Minibinder variants against the Rex repressor

The target is the redox-sensing transcriptional repressor Rex from Bacillota.

Target sequence: MRRTNIPDAAIRRLPVYLRVVSDLAAADVPIVSSAELAEKTGLSPEQIRKDLAYFGAFGTRGVGYDTAMLSRRIARILGLHRGVKAALVGFGHLGYALARYSLTQHKDIVIAAIFDVDPEKVGQEILGVRVQHVSEMVETCRQQGVKIGIITVPASSAQQTAELLKAGGVEAILNFAPAKLNVDGVFVQNIDLTIELQSLAYYTSASEDDTAEE

Starting binder sequence: SDKAFAQRAKDIQDRAMPMSIPELLKELGGAAKEQKDLKDKGELTDDAHAMLALHKAIAASFIHWFRQN

The two are predicted to dock like this:
């Protein structure tokens, strides 16, 4: 199976399928239909069947998909079977929440390192991971083989953080900072909470009220 | 507890996954409003703040995911 023949959108949907199928397998539900997956994911059954067919997961006509087998196949395609290490940069409220959730889940992607500049944060420990100063980032990421970076720092620090993550060998970044990143050779996924909240305001009756313009 | 925090985050993620973009925007706005309301009352604990930040991030991540598809 060659990944270059698979649309990026199908690859991006795989983690959603993995979450649902893995939870079902853990609950001892051995079979899931495309209709059941559609209900839990908000996608159409036709899209699900098409996506899974790209990965050689055709299911059994009239029955569905083996949840344990499908979970293992998707995890392998995503490279999760060997474990993937992430670095979290920024230990404010979002960074703390991400670390607490991820480290409790014992998932295939593990936050192996946490960094901050704030002396009140450096030295704190969460679930066995100590918060290090950002000056240790490049060396720590190289030594631990960190491939994913998660940016939760303020916008003014985001570009510098991305450059340090690249220097540490990181290949993909999830960026929560409201800043455009220019980092050649690194895949960047941007999640901008401010843009999404501003979009919501547009679709409310408040966008038609004189007070909304202030 | 860490497990209770993680379970709440998981529940939020599971509920958000089948939502449409309009529903996800309501989730994002609701979490933002709850954060503001708790802050205004002086009831915004660090744990509540962390969970609400994560709630907003989950909703925004699914909105972004849908817009790319």

All structures and effects on binding are a prediction model's informed guesses, not measurements.

1. K3E+A16L+L24A+D47E is made on the starting design, the first reference. Binder Lys3 grazes target Thr104 and Asp47 forms a salt bridge with target Arg100; Ala16 and Leu24 have no stable contact. If these changes are introduced, the predicted verdict for binding is improvement, and this variant becomes the reference. Glu3 and Glu47 keep the old contacts. Binder Ala60 and Asn69 gain packing on target Leu193 and Arg13, while binder Ala50 and Lys56 lose it on target Ala97 and Leu193. No single change can be credited.

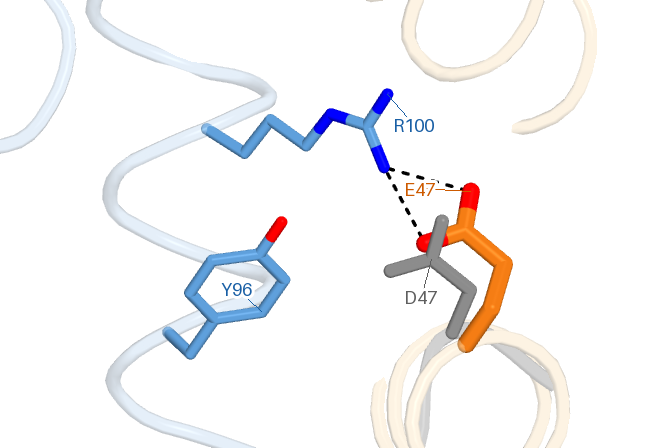
D47E beside target Tyr96 and Arg100, with the old side chain gray, the new one orange and target residues blue. Dashes in these pictures mark polar contacts in a single prediction; the text goes by what most predictions agree on, which may be fewer bonds.

2. D2Y+M17K+S61F+R67Y removes salt bridges from Asp2 and Arg67 to target Arg100 and Glu196. Met17 rests against target Val16, Arg19 and Thr41, and Ser61 against target Ile191. For this variant, predicted binding is far lower, so the reference stays. No reliable pose emerges; the lost bridges and a lysine beside target Arg19 are plausible causes.

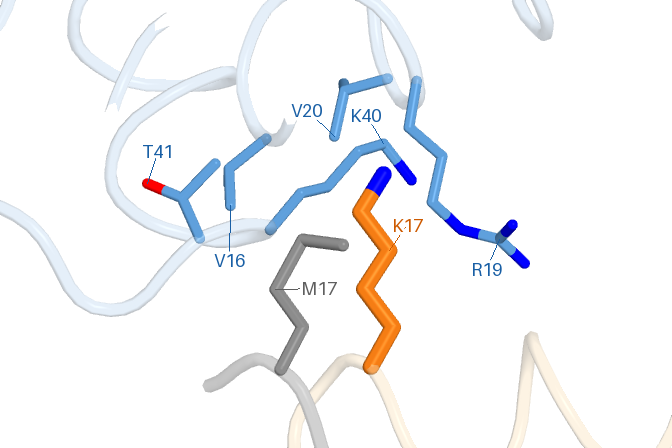
M17K overlaid on the reference pose, with target Val16, Arg19 and Thr41.

3. M17E+H49Y+A50G+A60P alters Met17 again, along with His49, Ala50 and Ala60, which touch target His93, Tyr96 and Leu193 respectively. Predicted annotation: strongly affinity-reducing, not kept. The binder cannot be placed with confidence. Glycine and proline may destabilize its third helix, though the changes cannot be separated.

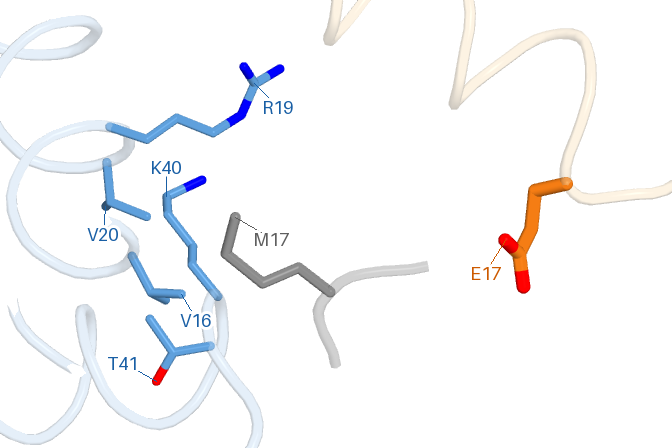
M17E overlaid on the reference pose, with target Val16, Arg19 and Thr41.

4. K56M replaces a third-helix lysine that only brushes target Leu193. If it is introduced, the expected verdict is essentially no change in binding, and the reference stands. Methionine also only brushes Leu193, probably too lightly to add useful hydrophobic packing. Binder Leu54 loses contact with target Tyr101.

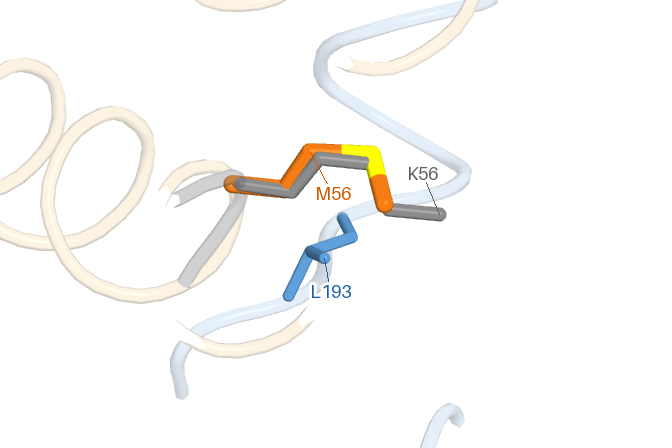
K56M beside target Leu193.

5. F5V+D14E+M17L+D46E alters Phe5, lying against target Ala97 and Arg100; Asp14 and Met17, both contacting target Arg19; and Asp46, hydrogen-bonded to target His93. For this set, computed binding is much lower, and it is dropped. The pose is uncertain. Valine may leave the phenyl ring's space unfilled, and the longer acids may misalign their polar contacts.

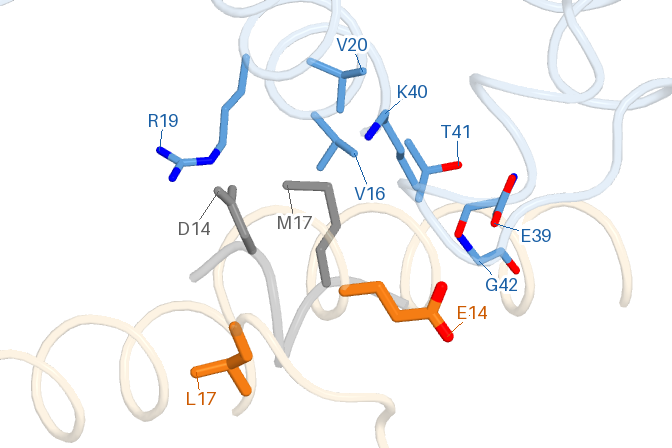
M17L and D14E overlaid on the reference pose, with target Val16, Arg19, Lys40 and Thr41.

6. R8E reverses the charge of a first-helix residue with no lasting target contact. Modelled annotation: strongly affinity-reducing, so Arg8 stays. There is no dependable pose, and the interface contacts do not explain the loss. Arg8 might support the binder's own fold or charge balance.

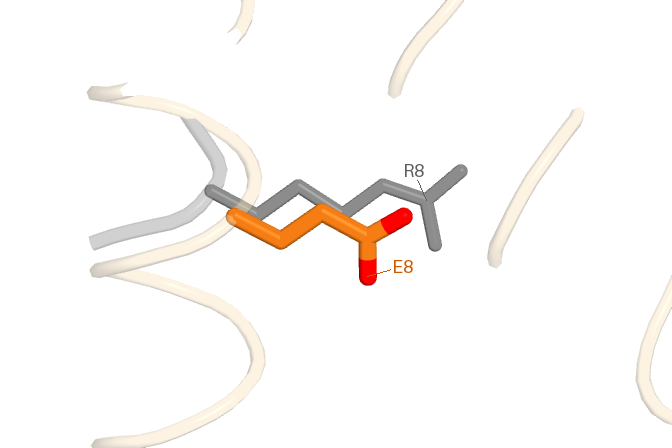
R8E overlaid on the reference pose, with no target residue near enough to draw.

7. H49P+A53Q+A60E+W65R runs along the third helix. His49 and Ala53 meet target His93, and Ala60 meets target Leu193. Trp65 lies against target Arg13, Val16 and Leu43 and hydrogen-bonds to the target's Arg12 backbone. With these changes, the predicted verdict is severe impairment, and none is kept. No clear pose forms. Proline may break the helix, larger residues may crowd the alanine sites, and Arg65 would face target arginines.

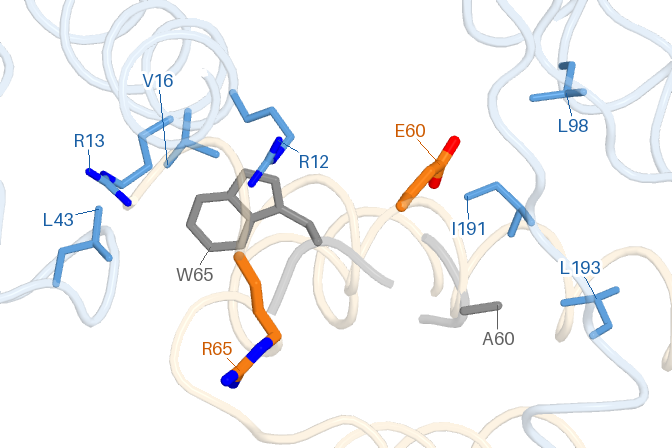
W65R and A60E overlaid on the reference pose, with target Arg12, Arg13, Val16, Leu43 and Leu193.

8. E3Q neutralizes a first-helix residue that skims target Thr104. For E3Q, predicted binding is steady, and Glu3 remains. Glutamine makes the same marginal contact, suggesting that the negative charge matters little here.

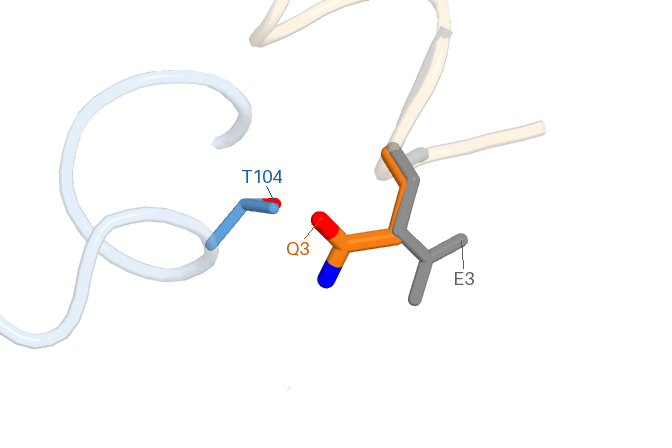
E3Q beside target Thr104.

9. T45D changes a loop residue that has no regular partner on the target. Computed annotation: affinity-neutral, not adopted. Asp45 also stays clear of the target, which probably explains the tolerance. Binder Glu47 gains a hydrogen bond to target Tyr96, while binder Gln68 loses one to target Arg12.

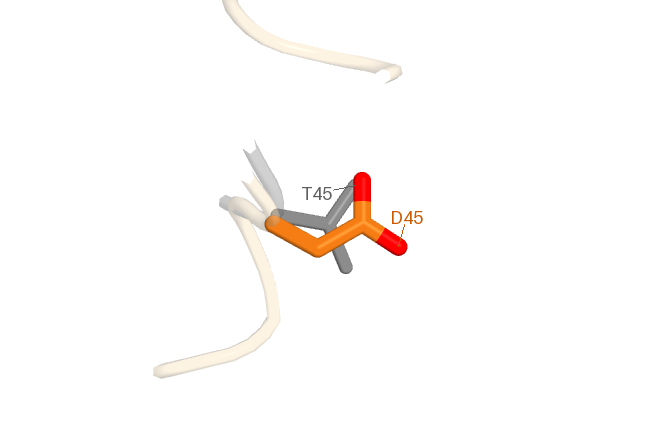
T45D, with no target residue near enough to draw.

10. F5Y+K10L+M17R+A50G alters Lys10, salt-bridged to target Asp23, and Phe5, Met17 and Ala50, whose partners include target Ala97, Arg19 and Tyr96 respectively. If the set is introduced, binding is expected to be greatly impaired, so the reference holds. The new contacts cannot be assigned. Losing the bridge and placing arginine beside target Arg19 could both contribute.

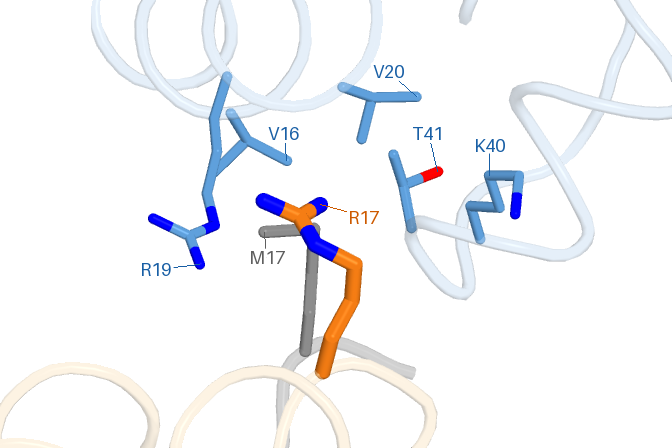
M17R overlaid on the reference pose, with target Val16, Arg19 and Lys40.

11. M17L isolates one change from variant 5, at the methionine touching target Val16, Arg19 and Thr41. For M17L, modelled binding is about level, and Met17 stays. Leucine retains Val16 and Thr41 but not Arg19, and binder Gln13 loses its packing against target Tyr101. Another hydrophobic residue seems adequate here, so variant 5 probably suffers from its other changes or their combination.

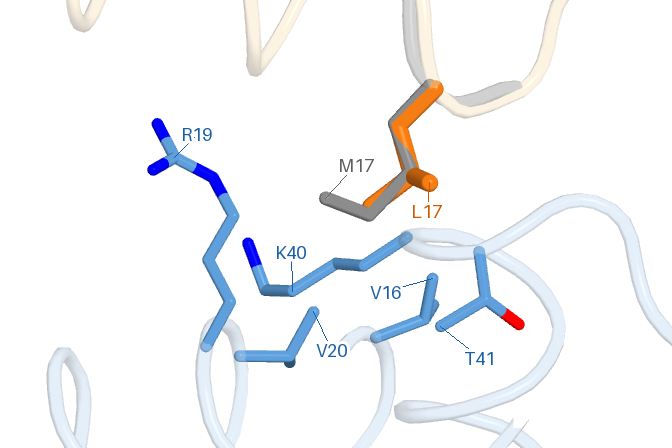
M17L with target Val16, Arg19 and Thr41.

12. L54I changes a third-helix leucine nestled against target Ala97, Leu98 and Tyr101. Predicted annotation: sharply affinity-reducing, not kept. No trustworthy pose results. Isoleucine is the same size but branches closer to the backbone, so a poorer fit or weaker helix preference may be responsible.

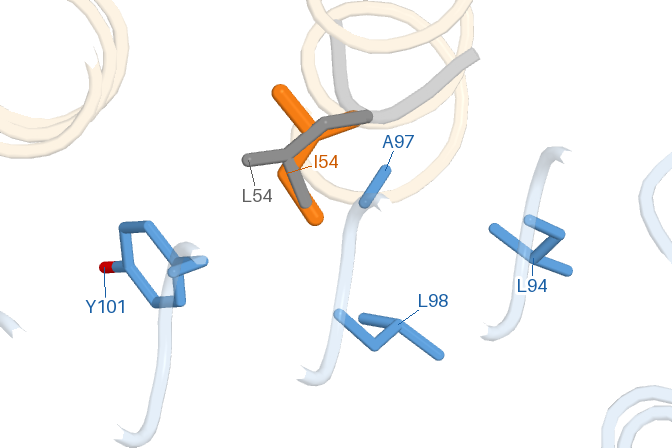
L54I with target Leu94, Ala97, Leu98 and Tyr101.

13. S1R+F5N+L54M+A57I alters Ser1 and Phe5, both contacting target Arg100; Leu54, on the patch around target Leu98; and Ala57, facing target Leu94 and Phe176. With this set, the computed verdict for binding is major impairment, and the reference is unchanged. The complex is poorly defined. Asparagine plausibly gives up aromatic packing, while the changes at 54 and 57 may disturb a tight fit.

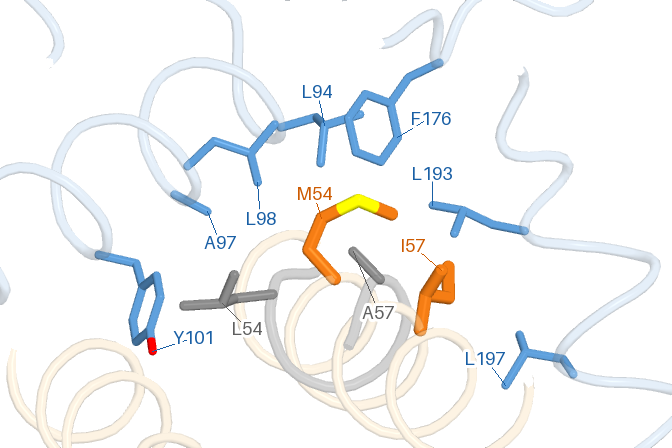
L54M and A57I with target Leu94, Leu98, Tyr101 and Phe176.

14. I63N replaces a third-helix isoleucine leaning on target Glu196. For I63N, expected binding is far lower, so Ile63 stays. The model settles on no convincing pose. Asparagine is polar and less suited to helices, and may weaken packing both on the target and within the binder.

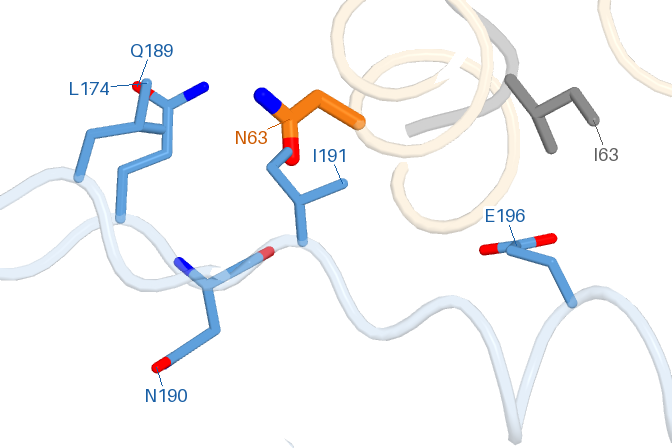
I63N overlaid on the reference pose, with target Gln189, Asn190, Ile191 and Glu196.

15. F66K replaces a phenylalanine near the end of the third helix that makes no consistent target contact. Predicted annotation: affinity-enhancing, and this variant becomes the reference. Lys66 makes no stable contact either, and binder Gln68 loses a hydrogen bond to target Arg12, so contacts do not explain the gain. A polar residue may simply suit this position better.

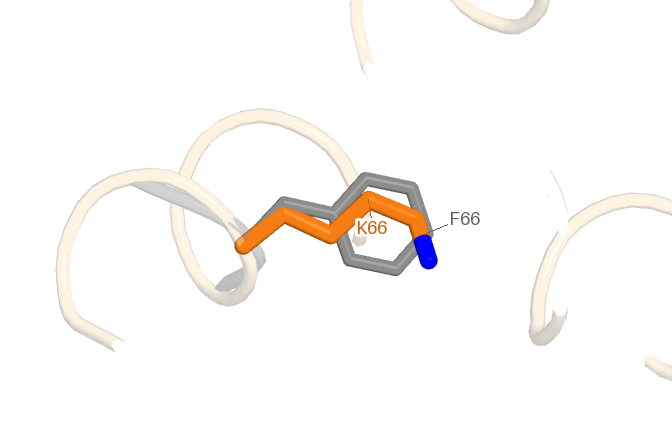
F66K, with no target residue near enough to draw.

16. A53S adds a hydroxyl to an alanine tucked against target His93 and Leu94. If it is introduced, the modelled verdict is no appreciable change in binding, and Ala53 stays. Serine keeps both contacts, presumably because it is small enough to fit.

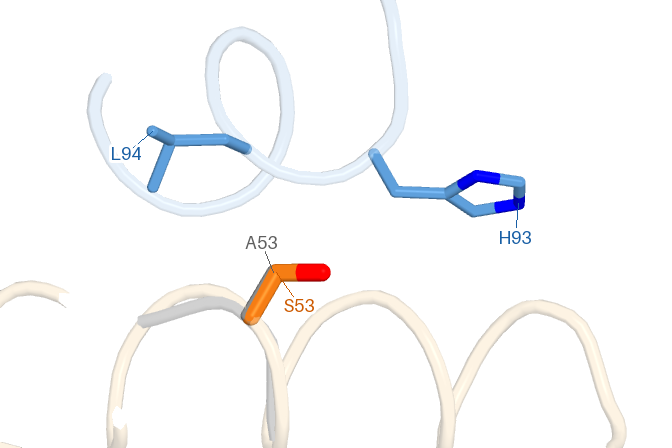
A53S with target His93 and Leu94.

The best design overall is variant 15, carrying K3E+A16L+L24A+D47E+F66K, and it is predicted to bind far better than the start.

Final binder sequence: SDEAFAQRAKDIQDRLMPMSIPEALKELGGAAKEQKDLKDKGELTDEAHAMLALHKAIAASFIHWKRQN

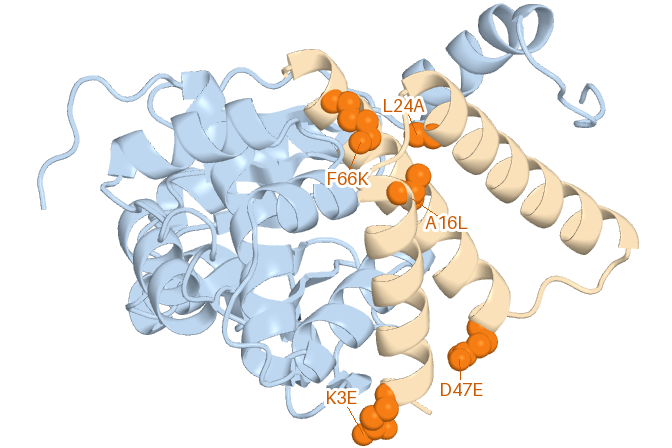
The final complex, with the target pale blue, the binder pale orange and side chains that differ from the start as orange spheres.

The predictions favor a binder whose first and third helices carry most of the interface. Single changes give the clearest evidence: leucine rather than isoleucine at 54, against target Ala97 and Leu98; hydrophobic isoleucine rather than asparagine at 63, although its target contact is absent from the final model; methionine or leucine at 17; and a small residue at 53. Away from the interface, they favor arginine over glutamate at 8 and lysine over phenylalanine at 66. Binder positions 3, 45 and 56 tolerate the changes tried.

Less certainly, because these positions change only in groups, the predictions favor aromatic Phe5 and Trp65, His49 opposite target His93, and alanines at 50, 57 and 60. They also favor complementary charges: acids at 2 and 47 for target Arg100, Lys10 for target Asp23, Asp14 for target Arg19, and Arg67 for target Glu196. The same grouped evidence argues against a charge at 17, bulky residues at the alanine sites, and proline or glycine within the third helix.